Substitutions in a minibinder against TonB

The target was the energy transducer TonB from Caldovatus.

Target sequence: MLVLGPGRAEGAVTRSATPLAQPRFVYPPESERRGEQGTVVLLLHVDAQGQVAEVTLLSSSGYPALDRAAIAAARQWRFRPALRDGRPVGSTVRAPVTFRLQG

Starting binder, 85 residues: RRAYFTFGFEMFEDMFAEDLVDNIEMFIRPYVDNGDYDRAYEIFRRIRERVERASEISEEERRRLLRQLDRKYRRFEAYVRRRSQ

This is the structural model for those sequences.
Amino acid sequence: MLVLGPGRAEGAVTRSATPLAQPRFVYPPESERRGEQGTVVLLLHVDAQGQVAEVTLLSSSGYPALDRAAIAAARQWRFRPALRDGRPVGSTVRAPVTFRLQG
Amino acid sequence: RRAYFTFGFEMFEDMFAEDLVDNIEMFIRPYVDNGDYDRAYEIFRRIRERVERASEISEEERRRLLRQLDRKYRRFEAYVRRRSQ
């Protein structure tokens, strides 16, 4: 059976994993000085307890310092886990993380 | 200057419409905390569009989600007004 897009009835997943709180993050000082900005796309492996068990870099911001900072911060995130038929399960979350400076 | 990170809009395409509406406060929080109300309003717009085009929900669920989103939007507008006085 083909799933044509995100579908609650077809995927058997009844709730997506959602972050419980915002992690605190400090912009890398060298990146801030250089005006480096960008988006890092991460794949987060969230376990059934809502912890980030693994972080995979899907797309670089183009700046290694930002990529490393995003990965480190992502390991500190906690999620309300995904549910399948009312039961907590492991899942993956694609998480774009944007670093932006405002002056 | 303020330096911060936020979740991107691409994440919304991978999430169920109900989850987006249920949790919109969390998605706007980094922008609100940094005074970027324009971006917070854009998130409301993006989530509304996602709900309107969602093919995985019934029309009844769509109406429910849109009513819920409207209530949250009005609450956010009131919050912004209080902060601007």

Every complex described here was modeled, and every binding outcome is a prediction from those models rather than a measurement.

The first design, E18S, ranked about level with the starting binder, which served as the baseline. Glu18, in the binder's second helix, had no persistent contact with the target, and serine made none either. Removing the charge and shortening the side chain left the baseline in place.

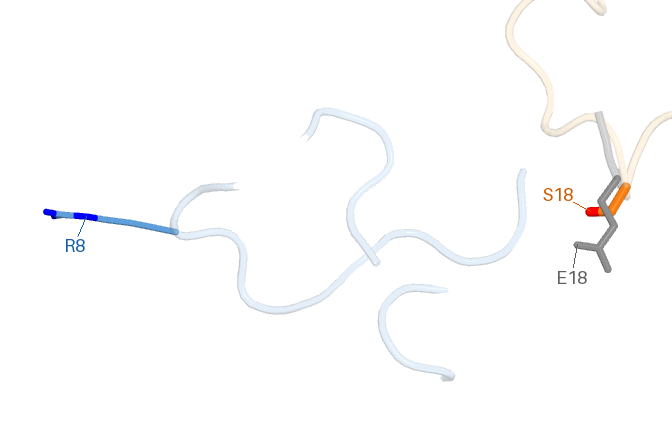
E18S is shown with target Arg8, with the old side chain in gray, the new one in orange and target residues in blue. Only one of the repeated predictions is pictured each time, with dashes for its possible hydrogen bonds; the discussion ignores those that don't recur across predictions.

With E13A, predicted binding was essentially unchanged. Glu13 in the first helix had no lasting partner, and alanine only grazed target Arg94. Binder Met11 gained contact with target Pro19, while binder Met26 lost a backbone hydrogen bond to target Gln22. The substitution was not kept.

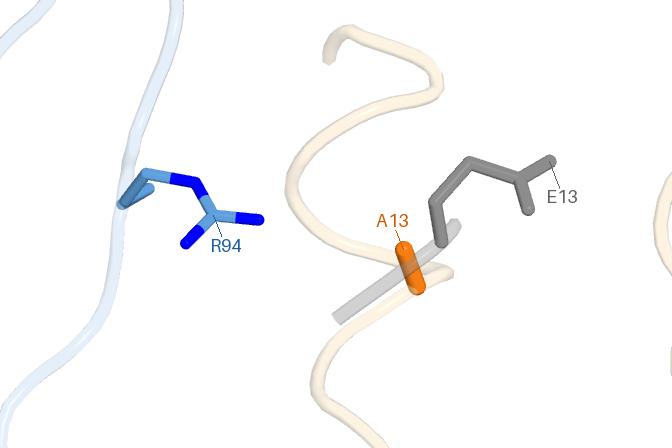
E13A is shown with target Arg94.

E18L also ranked about the same as the baseline and was set aside. Leucine, like glutamate and serine, found no regular partner on the target. That acidic, small polar and hydrophobic side chains fared alike suggested that this position contributed little to recognition.

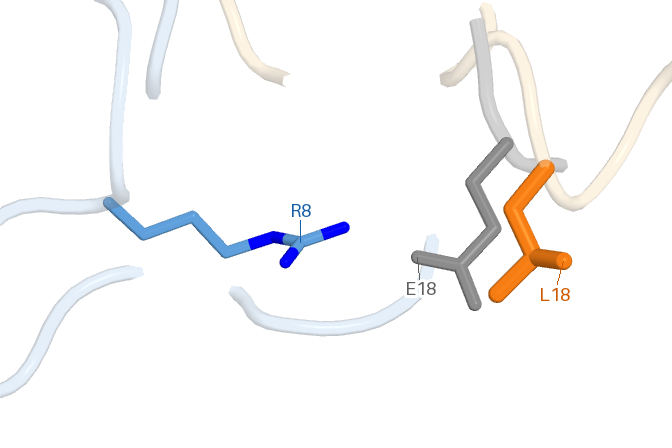
E18L is shown with target Arg8.

F7Y was predicted to bind about as well as the baseline. Phe7, in the binder's strand, lay against target Pro19 and Trp77. Tyrosine kept the tryptophan contact but not the proline, and binder Tyr4 no longer rested on target Gln102. The site appeared to tolerate a hydroxyl on the ring without benefiting from it, and phenylalanine stayed.

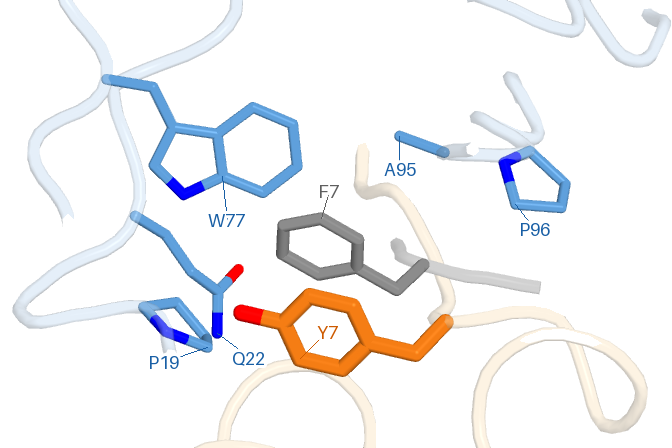
F7Y is shown with target Pro19, Gln22, Trp77, Ala95 and Pro96.

P30S made no appreciable difference to the ranking. Pro30 in the second helix rested against target Gln22, which serine merely brushed. The proline's contact therefore seemed to be worth little, and the baseline did not change.

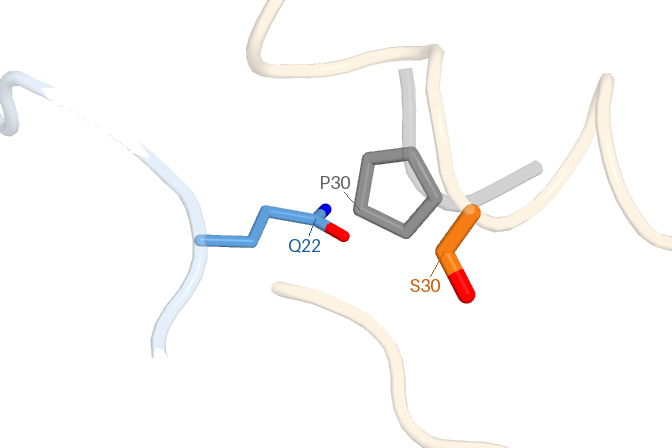
P30S is shown with target Gln22.

F5A was predicted to bind better and became the new baseline. Phe5 in the binder's strand had contacted target Pro23, Phe25 and Val97, whereas alanine sat against Phe25 and Phe99. Binder Met26 exchanged its backbone hydrogen bond to target Gln22 for packing on that residue, and binder Arg39 came to lie against target Arg100. Large hydrophobic side chains often strengthen an interface, but here a methyl group may have let the strand settle more comfortably against the target's aromatic rings.

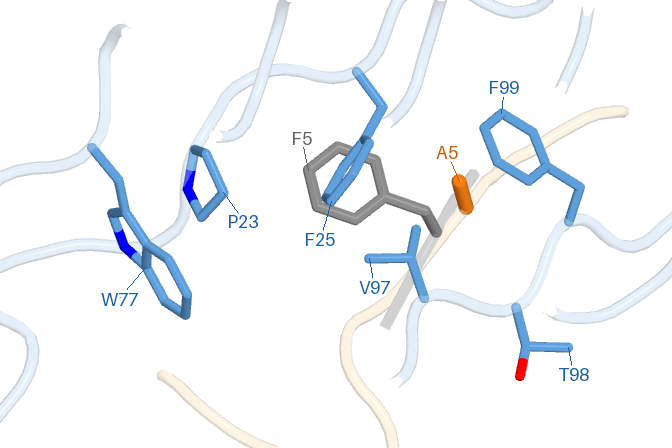
F5A is shown with target Pro23, Phe25, Trp77, Val97, Thr98 and Phe99.

Predicted binding was weaker with M15V, which was discarded. Met15, in a binder loop, had only skimmed target Thr18. Valine lay against target Ser16, to which binder Asp19 gained a hydrogen bond, while binder Met26 lost its packing on target Gln22. These mixed changes did not clearly explain the decline.

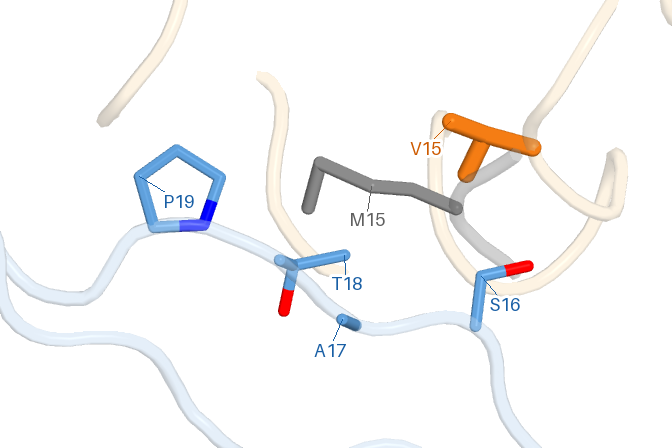
M15V is shown with target Ser16, Ala17, Thr18 and Pro19.

A5L/M26Q ranked far lower, and the baseline was retained. Binder Ala5 had fitted against target Phe25 and Phe99, and binder Met26 against target Pro19, Ala21 and Gln22. The variant could not be placed reliably on the target, so its contacts were unknown. Leucine may have crowded the strand, or the polar glutamine may have suited a largely nonpolar patch poorly, but the two effects could not be separated.

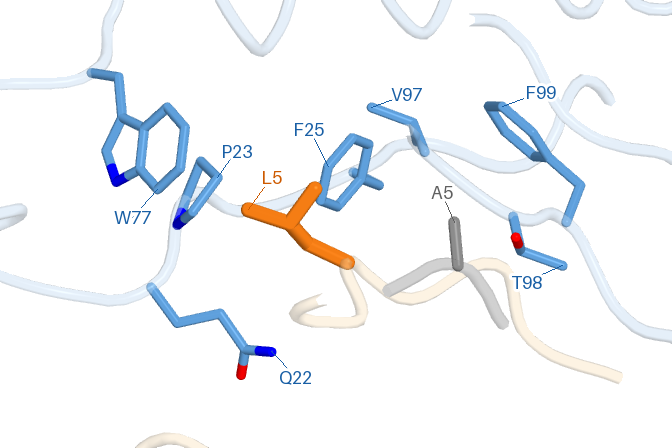
A5L, with the variant overlaid on the earlier design's pose, is shown with target Gln22, Pro23, Phe25, Trp77, Val97, Thr98 and Phe99.

Y4D was predicted to bind more weakly and was dropped. Tyr4 in the binder's strand had paired with target Arg100 through the backbone while its side chain lay against Arg100 and Gln102. Aspartate preserved only the backbone hydrogen bonding, and binder Met26 lost its packing on target Gln22. No salt bridge formed despite the neighboring arginine, suggesting that the broad ring was more useful here than an opposite charge.

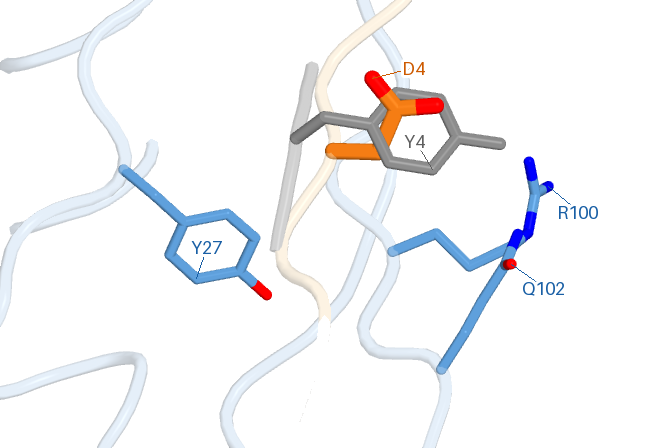
Y4D is shown with target Tyr27, Arg100 and Gln102.

R39L ranked higher and was carried forward together with F5A. Arg39, in the binder's third helix, had pressed against target Arg100, bringing positive charges close together. Leucine kept the packing without the charge. Arg100 also gained a hydrogen bond from binder Tyr4 and a salt bridge with binder Asp36, although binder Met26 lost its packing on target Gln22. In this pose, relief of repulsion was a plausible source of the gain.

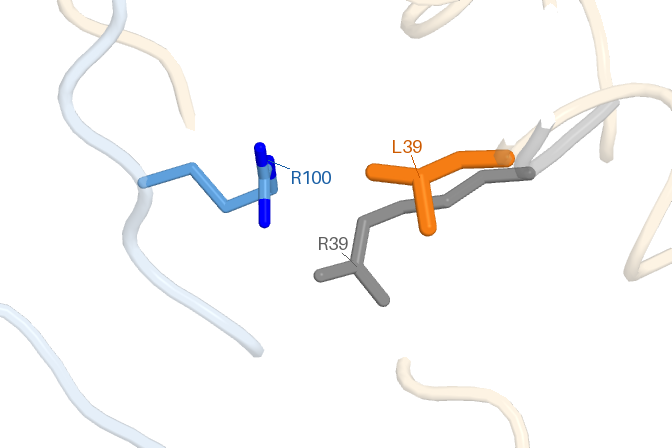
R39L is shown with target Arg100.

P30R was predicted to bind worse than this new baseline and was not adopted. In place of the proline's contact with target Gln22, arginine hydrogen-bonded to the backbone of target Pro23 and lay against target Arg24. Binder Glu10 also lost contact with target Pro96. Since neutral serine had been tolerated here, the approach of like charges probably outweighed the new hydrogen bond.

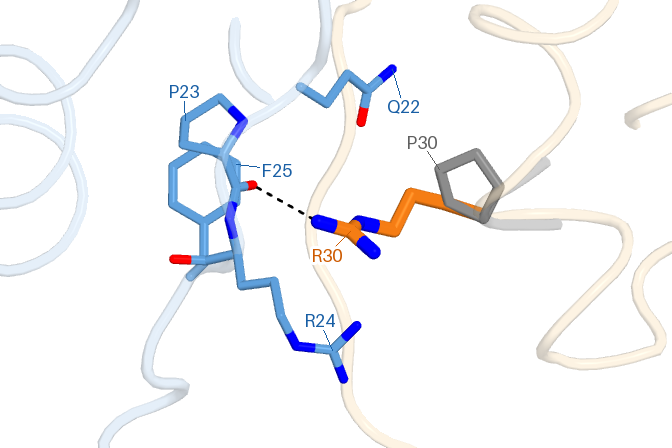
P30R is shown with target Gln22, Pro23, Arg24 and Phe25.

D14Q left predicted binding about where it was. Asp14, in a binder loop, had formed a salt bridge with target Arg94, and glutamine hydrogen-bonded to that residue's backbone instead. Binder Arg1 gained contact with target Leu101, while binder Tyr4 and Asp36 lost their polar links to target Arg100. The salt bridge to Arg94 appeared replaceable, but the substitution offered no advantage and was not kept.

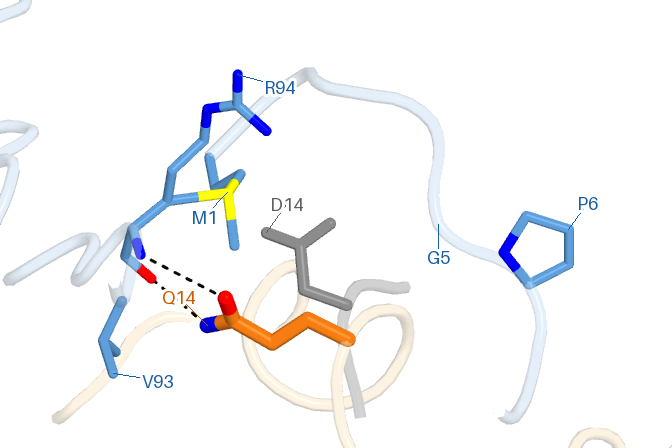
D14Q is shown with target Met1, Gly5, Pro6, Val93 and Arg94.

G8S ranked lower, leaving the baseline unchanged. Gly8, just past the binder's strand, made a backbone hydrogen bond with target Pro96. Serine retained it, packed against that proline and hydrogen-bonded to target Thr98. However, binder Tyr4 lost its side-chain hydrogen bond to target Arg100, and binder Asp14 its salt bridge to target Arg94. Glycine can adopt backbone angles that strain other residues, and that freedom may have mattered more than the added contacts.

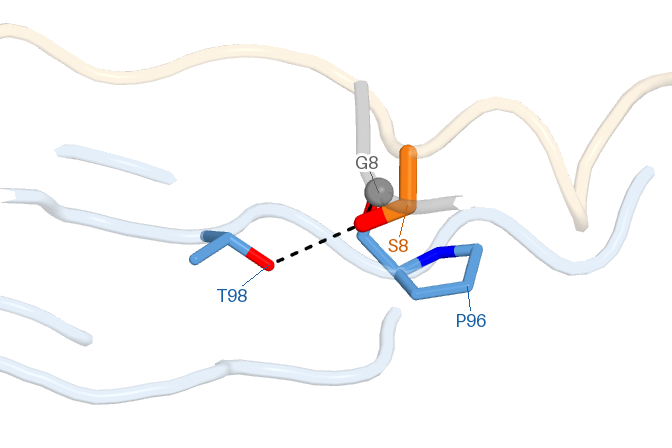
G8S is shown with target Pro96 and Thr98.

For T6S/M15F, predicted binding was weaker, and neither substitution was retained. Serine kept the backbone pairing of binder Thr6 with target Thr98, but traded a hydrogen bond to target Gln22 for one to Arg100. Phenylalanine lay against target Ser16 and Thr18, where binder Met15 had made only glancing contact. Binder Met11 left target Pro19, and binder Tyr4 and Asp36 lost their polar links to target Arg100. The decline could not be assigned to either substitution alone.

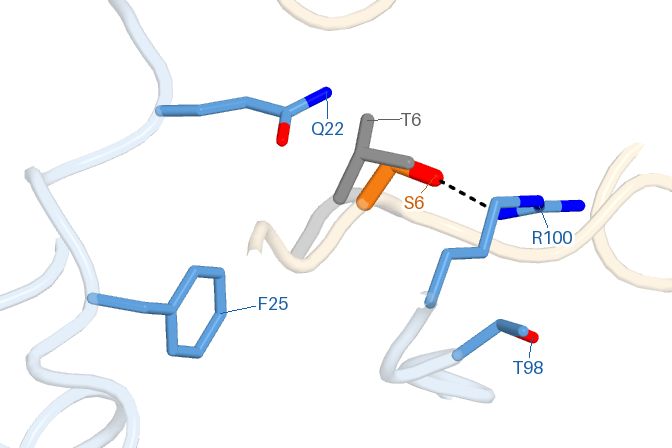
T6S is shown with target Gln22, Phe25, Thr98 and Arg100.

F7L/D33E was predicted to bind worse and was discarded. Binder Phe7 had spanned target Pro19, Gln22, Pro23 and Trp77, but leucine reached neither proline. In the second helix, Asp33 had lacked a stable partner, and the longer glutamate formed a salt bridge with target Arg24. The polar links from binder Tyr4 and Asp36 to target Arg100 again disappeared. Loss of the ring's packing was a reasonable explanation, though leucine was not examined alone.

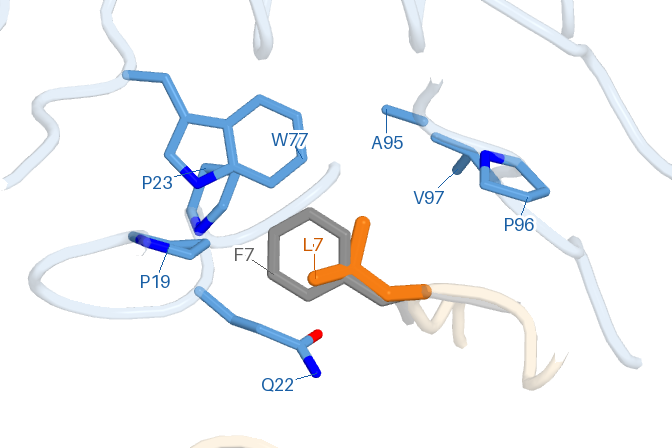
F7L is shown with target Pro19, Gln22, Pro23, Trp77, Ala95, Pro96 and Val97.

Y4Q ranked far below the baseline and was set aside. Glutamine kept the backbone pairing with target Arg100 but lost the tyrosine's packing and side-chain hydrogen bond. Binder Asp36 and Leu39 also lost hold of that arginine, and new contacts between the binder and target Ser16 did not compensate. Together with the aspartate result, this suggested that the ring helped organize the interface around Arg100.

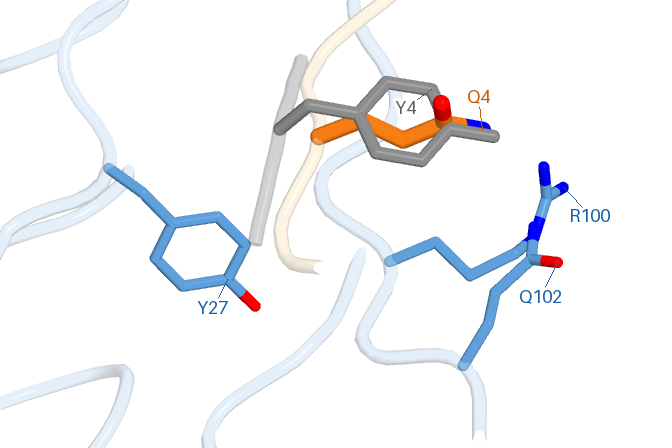
Y4Q is shown with target Tyr27, Arg100 and Gln102.

M11F was predicted to bind more weakly, so methionine stayed. Met11 in the first helix lay against target Pro19 and Pro96. Phenylalanine kept those contacts and added target Val93 and Ala95, while binder Glu10 lost contact with Pro96. The contacts alone did not account for the result, although a rigid ring may have fitted less easily than a flexible chain.

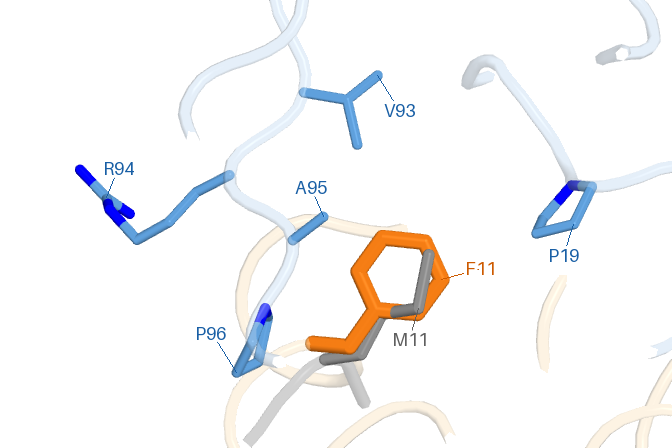
M11F is shown with target Pro19, Val93, Arg94, Ala95 and Pro96.

With A5I, predicted binding was much weaker, and alanine was retained. Isoleucine touched the same target residues, Phe25 and Phe99, but neighboring interactions suffered. Binder Ala3 left target Glu32, binder Phe7 left target Pro19, and the hydrogen bond from binder Tyr4 moved from target Arg100 to Gln102. The branched side chain probably displaced the strand, a reading consistent with the poorer showing of phenylalanine and of the leucine-containing design.

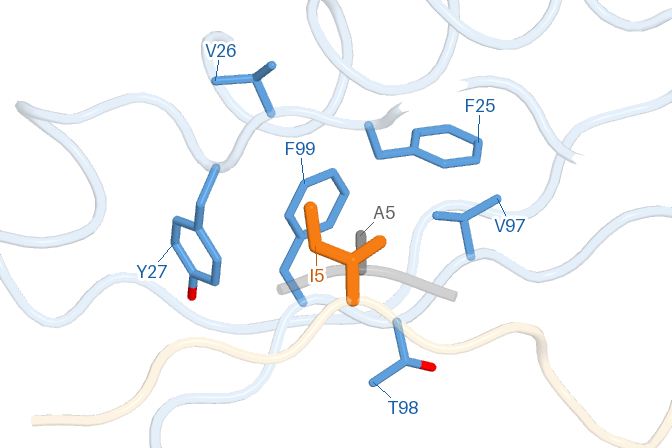
A5I is shown with target Phe25, Val26, Tyr27, Val97, Thr98 and Phe99.

F27I/L39R was predicted to bind more tightly and became the baseline. Phe27 in the second helix had scarcely reached target Gln22, whereas Ile27 hydrogen-bonded to it through its backbone. Arginine's return to binder position 39 restored the like charge near target Arg100. The pose shifted, with binder Thr6 and Phe7 gaining interactions with target Gln22, and Thr6 taking over from Tyr4 as a hydrogen-bond partner of Arg100. Since this design differed from the earlier F5A baseline only at position 27, isoleucine was the likely source of the advance. Whether the restored arginine helped or hindered in the new pose remained unknown.

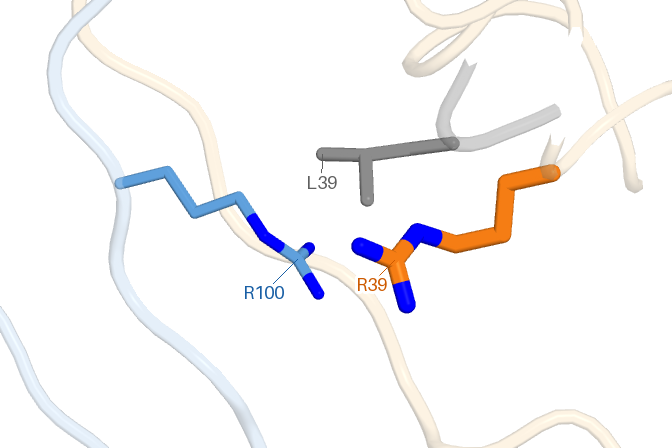
L39R is shown with target Arg100.

That design was the best overall. It differed from the starting binder only by F5A/F27I, ranked far higher, and had a confidently predicted interface.

Final binder: RRAYATFGFEMFEDMFAEDLVDNIEMIIRPYVDNGDYDRAYEIFRRIRERVERASEISEEERRRLLRQLDRKYRRFEAYVRRRSQ

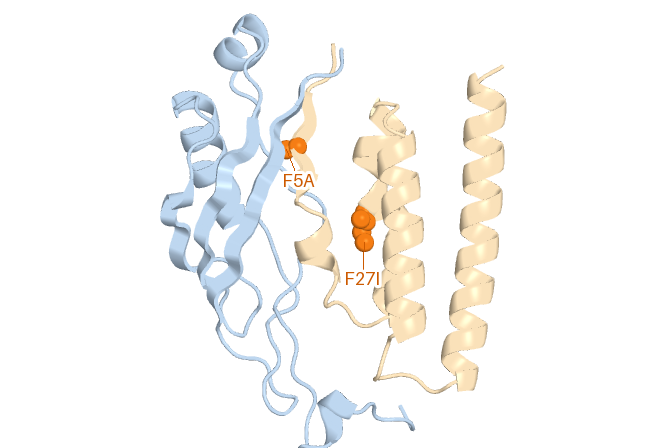
The whole final complex is shown with the target in pale blue, the binder in pale orange and the side chains that differ from the start as orange spheres.

The predictions favored a binder whose strand paired with the target's edge, with backbone hydrogen bonds from binder positions 2, 4, 6 and 8 to target Gln102, Arg100, Thr98 and Pro96. Along this stretch, they favored tyrosine at position 4 against target Arg100, a small alanine at position 5 against target Phe25 and Phe99, and glycine at position 8. An aromatic ring at position 7 suited the patch around target Pro19 and Trp77. Beyond the strand, the models preferred methionine at position 11, and isoleucine at position 27 in a pose that engaged target Gln22. Methionine remained the best-supported choice at position 15, while positions 13, 14 and 18 tolerated the substitutions tried.

The predictions argued against bulk at binder position 5, smaller polar replacements for Tyr4, and a positive charge at position 30 beside target Arg24. Leucine at position 39 was favored over arginine in one pose, but the best design tolerated the like charge there. Overall, the models rewarded side chains that appeared to let the paired strand sit well, and added contacts often failed to improve predicted binding.